Designing an antibody Fv against a DUF1905 protein

How does an antibody hold a surface where aromatic rings lie beside lysines, threonines and exposed backbone? It has to cover the rings without stranding polar groups away from water. That was the problem posed by the strands and loops of this site, on a DUF1905 domain-containing protein from the Patescibacteria group.

The target sequence was: MKVFAIHGKVWKYEGPAGWYFVYVDKKISEKLREEKSAKRVAWGYIQIRAKVGKTSWDTTVFPTKEGPYLLAIKASVRKKEGIDEGDTVRVACTLL

The starting Fv was: VH: QVQLVQSGAEVKKPGASVKVSCKASGYTFTSYTMNWVRQAPGQGLEWMGLILTNNGQANYAQKLQGRVTMTTDTSTSTAYMELRSLRSDDTAVYYCARLGTSGTYDYWGQGTLVTVSS VL: DIQMTQSPSSLSASVGDRVTITCKASQNINRVLGWYQQKPGKAPKRLIYSASNLQSGVPSRFSGSGSGTEFTLTISNLQPEDFATYYCQQHSLLLSTFGQGTKLEIK

In silico complex, binder last:
């Protein structure tokens, strides 16, 4: 699986830097964990190219101990696409 | 041979800023987060923050939010940490460290002493 | 944030002794736990990763154990070069936390 989509609600992580996340669906997350072509860095982070609306950026999906991965949507993308906490987004993702 | 080589010691006055560099070699720079850790004289290790080297997104320790900026230059495989509005209690050795796949720091820079005194 | 509490904060021991240092996490961190040795004027050196895995080149007299919230570093047959400060560390998502350190001094 080299291409996948995220459809979910944006939430704000309570950490100091104001990170905004959307969950990767559990079934997709299970497939990602097994994906041999995934370029993994550090703590098992998976490098991807994400696209929401008209904006693409390189980023990382983060593993969680509960199972689903998290996708961070950085501030510049949120400004361009008018994304805020509570919005439902569709993000097209490609493994790098 | 993974290496992290930091810039030299600095002496600063309160209110000034400092920017410490960390040049990486021997691995693919964009494949690992870079972290900054400081240690005041006689004190323990204090995590300052991290930066995703593939996209420049950073997360900082709450205590330092608003005073610290972490950046990278991927063309030179170099990470930077800038601390602003320096106070005497910012006197410390500043380390860069690479977060390994286990979630632990496998390589450390040699450290940069920053002294803040009037 | 996840707090990491080391005990003891300092410890006196003799060459040949067996010592145990404990690290407690305020939340479950699974096995994402490192142990580091630091000597004066030097950067920390990783001893243990993933709670119990010995870093290459580290003597087998060092061992780590634990998962979840409680972890131990054990040094058997203490040698002169083992007198140093020891730190535990966790990483969770976007944040790392170090224990406050344990200074191991010669008796």

All structures and outcomes here were computed, and none was tested at the bench. Numbering runs sequentially along each chain. Binder residues carry a VH or VL label, and unlabelled residues belong to the target. Each design was made from, and compared with, the best one so far, called the reference.

In the starting model, CDR-H2 lay against W19, F62 and the strand around T59. The VL loops met W43, Y45 and K65, while VL L93 and VL L94 nestled among the target's aromatic rings.

1. The first design combined VH S31K in CDR-H1 with VH N59D in CDR-H2, and was predicted to diminish binding. VH S31 had only grazed V41, A42 and Q47, whereas VH N59 had rested on W19 and hydrogen-bonded to it. The variant could not be placed reliably. A carboxylate beside an indole may have been costly, but either edit could have been responsible.

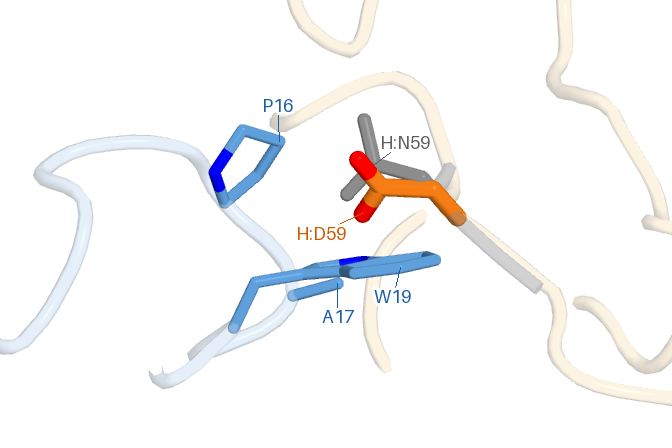
VH N59D is laid onto the earlier pose near P16, A17 and W19, with the old side chain gray, the new one orange and target residues blue. In every panel, a dashed line is a polar contact in that particular model; the discussion ignores those that don't recur across predictions.

2. VH A58V in CDR-H2 and VL V32K in CDR-L1 were together predicted to destabilize the complex. The backbone of VH A58 had hydrogen-bonded to W19, and VL V32 had leaned on W43. No trustworthy arrangement emerged, so branching near one tryptophan and charge near the other both remained possible causes.

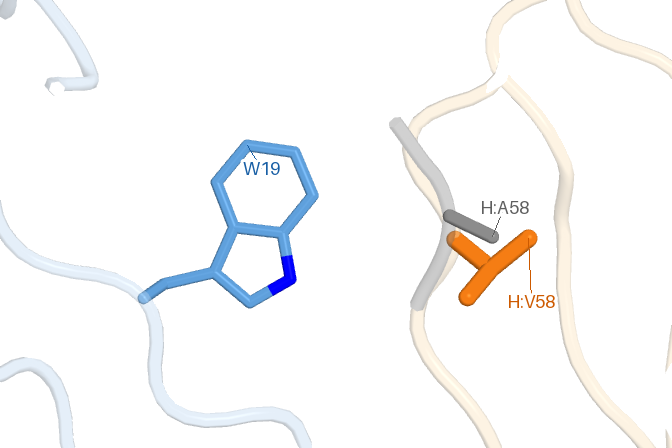
VH A58V is shown beside W19.

3. Next came VH Q57E in CDR-H2 with VH T101S in CDR-H3, a pair expected to reduce affinity. The glutamine had lain against W19 and K74, and the threonine against A42. Glutamate might seem a natural partner for K74, but it would also bring charge to W19, while serine lacks threonine's methyl group. The model was too uncertain to distinguish these effects.

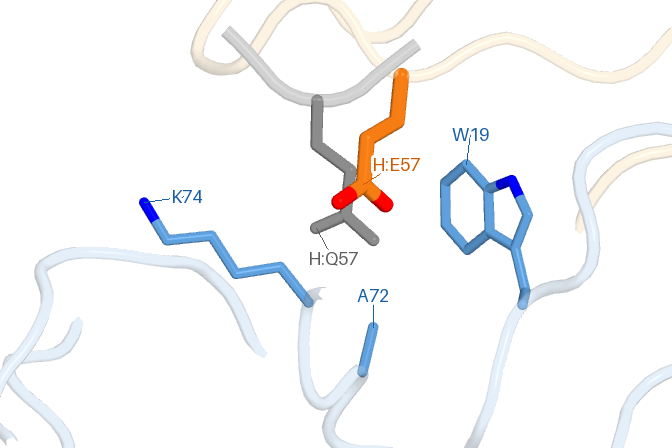
VH Q57E appears with W19, A72 and K74.

4. With VH S31L and VH T101I, predicted binding was essentially unchanged. The leucine reached K39 and V41, and the isoleucine kept the threonine's contact with A42. The added hydrophobic contact brought no evident benefit, and neither edit was kept.

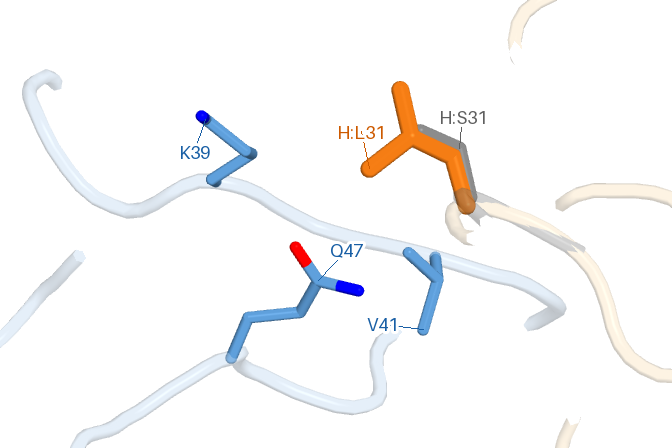
VH S31L is drawn with K39, V41 and Q47.

5. Pairing VH G103F in CDR-H3 with VL V32P was predicted to be harmful. Both original residues had sat by W43, the glycine only just reaching it. The new contacts could not be read with confidence, though either a bulky ring or a rigid proline could have distorted the loops there.

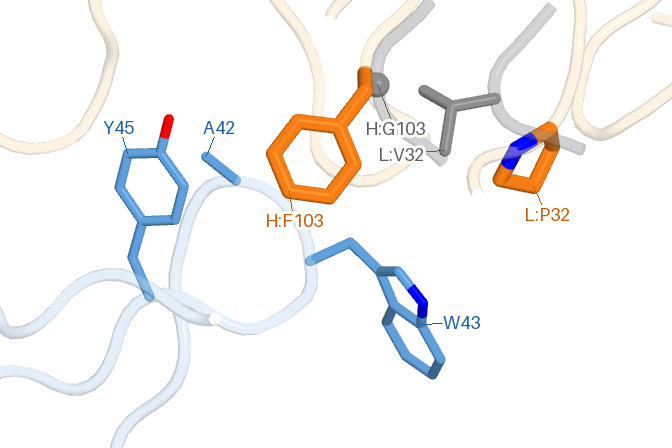
VH G103F and VL V32P are shown with A42, W43 and Y45.

6. VH A58L, together with VL N30L in CDR-L1, was predicted to diminish binding. VL N30 had merely brushed K65, while VH A58 had supplied its backbone hydrogen bond to W19. The variant's placement was unresolved. Both larger replacements for VH A58 had now fared poorly, suggesting limited room, but neither had been tried alone.

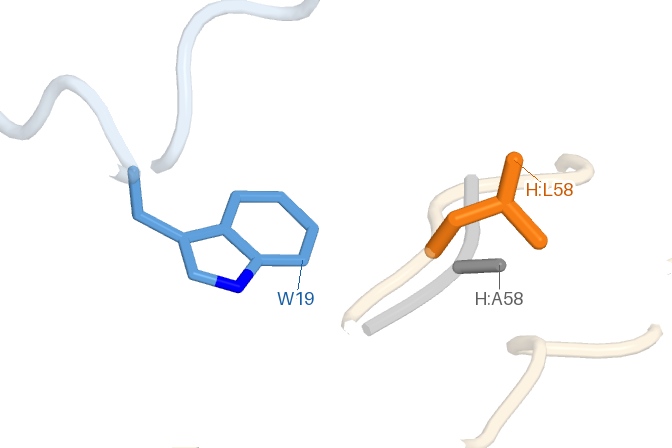
VH A58L appears next to W19.

7. On its own, VH G103M was predicted to destabilize the complex. The glycine had scarcely touched W43, yet replacing it left no dependable model of the interface. Its value probably lay in its small size or backbone freedom, which would also fit the phenylalanine result.

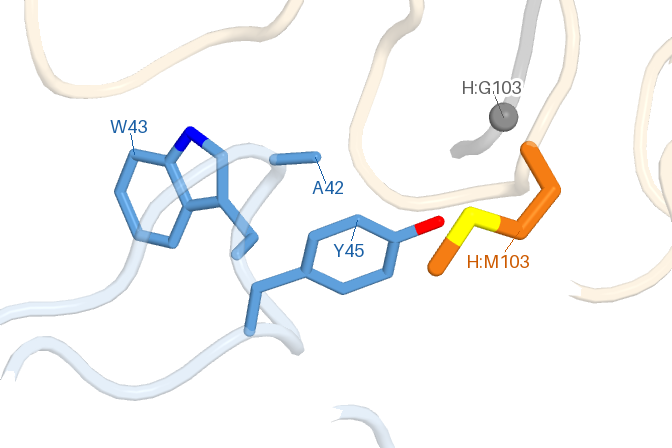
VH G103M is drawn with A42, W43 and Y45.

8. The single edit VH S31R was predicted to be harmless, though no improvement. Like leucine before it, arginine reached K39 and V41, but it also put a positive charge near that lysine. Repulsion may have offset the packing, although the leucine design suggested that packing here was worth little anyway.

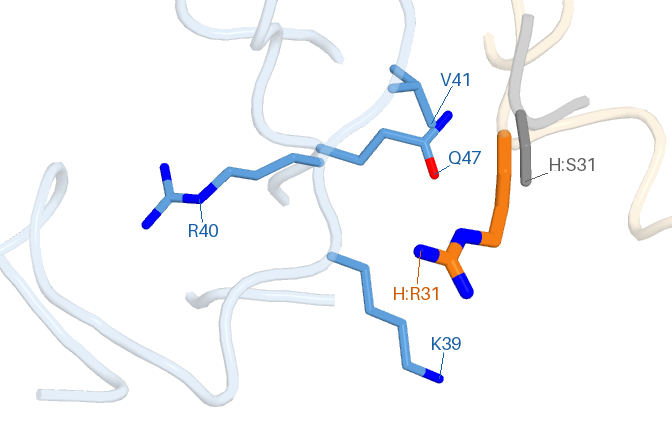
VH S31R is shown among K39, R40, V41 and Q47.

9. VH T101Y alone was expected to leave affinity about the same. Where threonine had pressed against A42, tyrosine only skimmed R40, A42 and W43. The position apparently had room for a ring, but the starting Fv remained the reference.

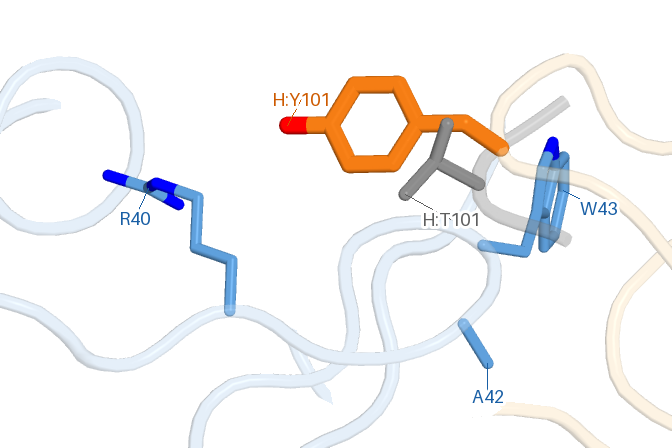
VH T101Y appears with R40, A42 and W43.

10. Combining VH T101Y with VL S92Y in CDR-L3 was predicted to boost binding. VL S92 had hardly reached W43, whereas VL Y92 lay against W43 and K65 and hydrogen-bonded to the K65 backbone. VH Y101 now met R40 and G44 and formed a backbone-to-backbone hydrogen bond with A42, although VL L93 lost contact with F21 and F62. Comparison with design 9 pointed to VL S92Y, acting alone or with the other tyrosine. Its ring plausibly suited the indole and the lysine's hydrocarbon stem, while its hydroxyl offered a polar partner. This design became the reference.

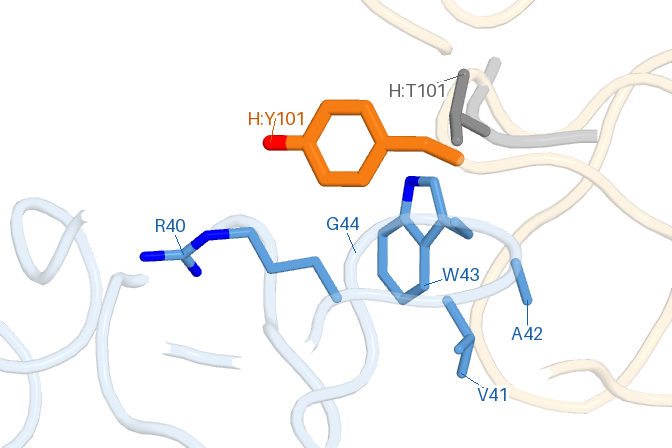
VH T101Y is shown with R40, V41, A42, W43 and G44.

11. Adding VH N54F in CDR-H2 and VL N28Y in CDR-L1 was expected to reduce affinity. Phenylalanine spread across Q47, D58, T59 and T60 but gave up the asparagine's hydrogen bond to the T59 backbone. VL Y28 lost the backbone hydrogen bond to K65, and the bonds from VH T30 to Q47 and VH N55 to T59 also disappeared. Nonpolar bulk seemed a poor exchange for these polar links.

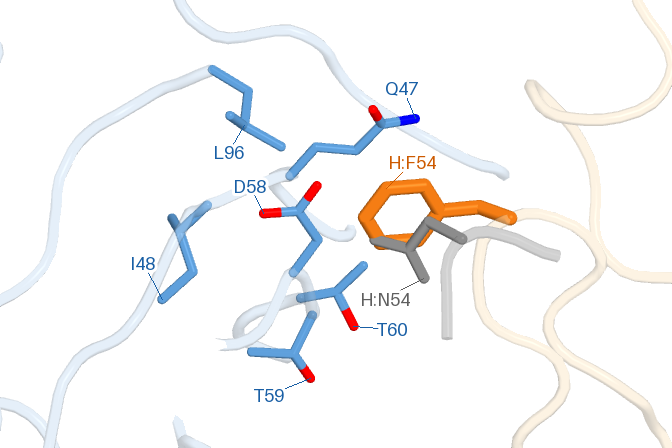
VH N54F is drawn with Q47, I48, D58, T59, T60 and L96.

12. VH T33I in CDR-H1 plus VL H91N in CDR-L3 was predicted to destabilize the complex severely. Both positions had engaged Y45, the threonine by packing and the histidine by a hydrogen bond, and the histidine had also rested on W43. Changing both neighbours of Y45 at once may have been disruptive, but there was no credible pose to confirm it.

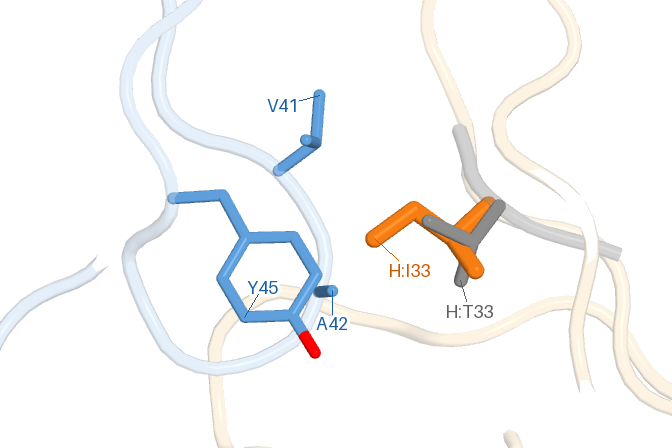
VH T33I is laid onto the earlier pose beside V41, A42 and Y45.

13. Taken alone, VL V32K was predicted to be harmful. Lysine largely lost the valine's contact with W43. Elsewhere, VH Y101 gained contact with V41 and the VL H91 backbone hydrogen-bonded to W43, evidently without compensating. A compact nonpolar group seemed to suit this indole better, consistent with design 2.

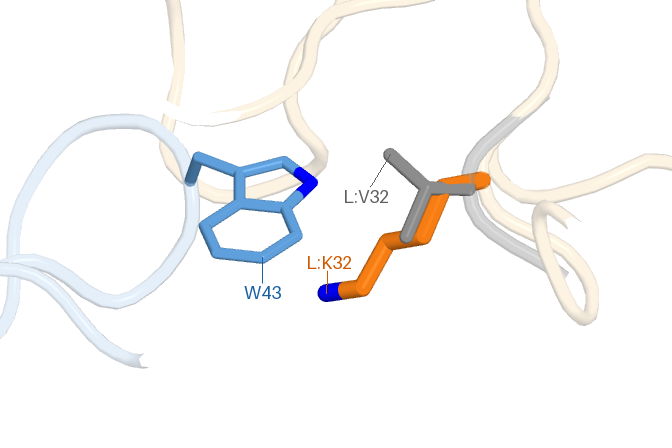
VL V32K appears beside W43.

14. In CDR-H3, VH S102L made little difference to predicted binding. A glancing contact with A42 gave way to an equally faint one with W43, while VH Y101 lost its backbone bond to A42 and its contact with G44. Those interactions were perhaps dispensable. Design 10 stayed the reference.

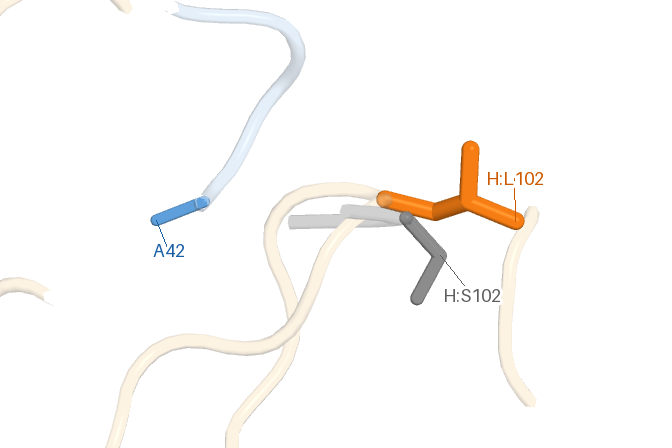
VH S102L is shown near A42.

15. VH T33I, this time with VH N55D in CDR-H2, was expected to enhance affinity. Isoleucine kept the contact with Y45 and reached A42, where VH Y101 replaced VL-facing VH L99 as a packing partner. Aspartate retained the hydrogen bond to T59 but lost those to D58 and K74. Fuller hydrophobic packing or a negative charge near K74 could have helped, although no salt bridge appeared and neither edit was isolated. Both were carried forward. In hindsight, design 12 had probably suffered from VL H91N or from that particular combination.

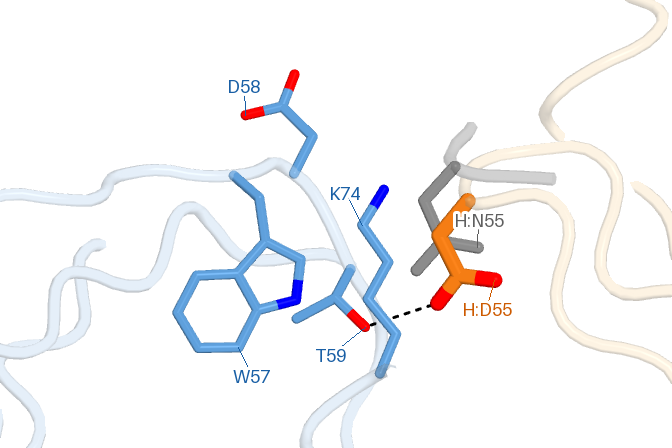
VH N55D is drawn with W57, D58, T59 and K74.

16. VL H91Q was predicted to stabilize the complex. Histidine had packed against W43 and hydrogen-bonded to Y45, while glutamine only grazed them. Elsewhere, VH D55 settled against T59 and K74, and VH Y101 lost its packing with A42. These contacts did not readily explain the gain, but the design became the reference.

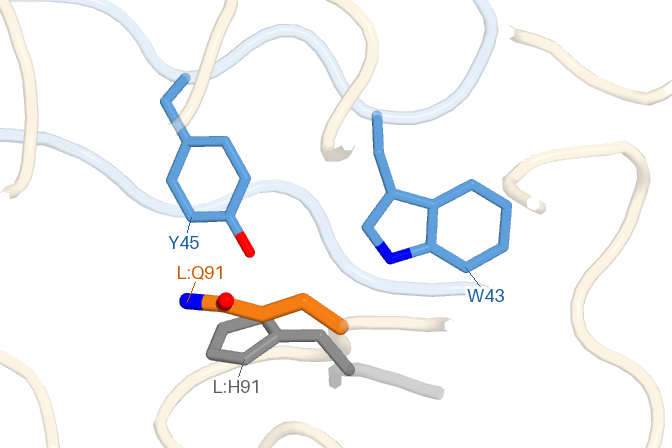
VL H91Q appears with W43 and Y45.

Design 16 was the best overall and was predicted to bind far better than the starting Fv. It carried VH T33I, VH N55D, VH T101Y, VL H91Q and VL S92Y.

Its sequence was: VH: QVQLVQSGAEVKKPGASVKVSCKASGYTFTSYIMNWVRQAPGQGLEWMGLILTNDGQANYAQKLQGRVTMTTDTSTSTAYMELRSLRSDDTAVYYCARLGYSGTYDYWGQGTLVTVSS VL: DIQMTQSPSSLSASVGDRVTITCKASQNINRVLGWYQQKPGKAPKRLIYSASNLQSGVPSRFSGSGSGTEFTLTISNLQPEDFATYYCQQQYLLLSTFGQGTKLEIK

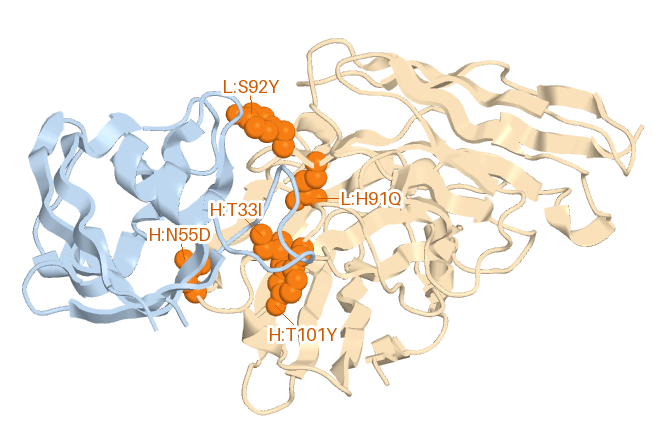
The final complex is shown with the target pale blue, the binder pale orange and side chains that differ from the start as orange spheres.

So what did this target want? The predictions favored uncharged cover for its aromatic rings. VH L52 and VL L94 lay on W19 and F62, VH I33 and VH L99 on Y45, and VL V32 on W43. The best-supported additions were tyrosine at VL 92, spanning W43 and K65, and glutamine at VL 91. Along the T59 strand, the favored designs used short hydrogen-bonding side chains, ending with VH N54 and VH D55. Backbone hydrogen bonds from VH A58, VL N28 and VL L93 were present at both start and finish.

VH 31, VH 101 and VH 102 accepted larger residues with no clear benefit of their own. The predictions argued against bulk at VH G103 and lysine at VL 32. Less certainly, because those edits came in pairs, they also disfavored acids beside W19, larger residues at VH 58, asparagine at VL 91, and aromatic rings in place of VH N54 and VL N28.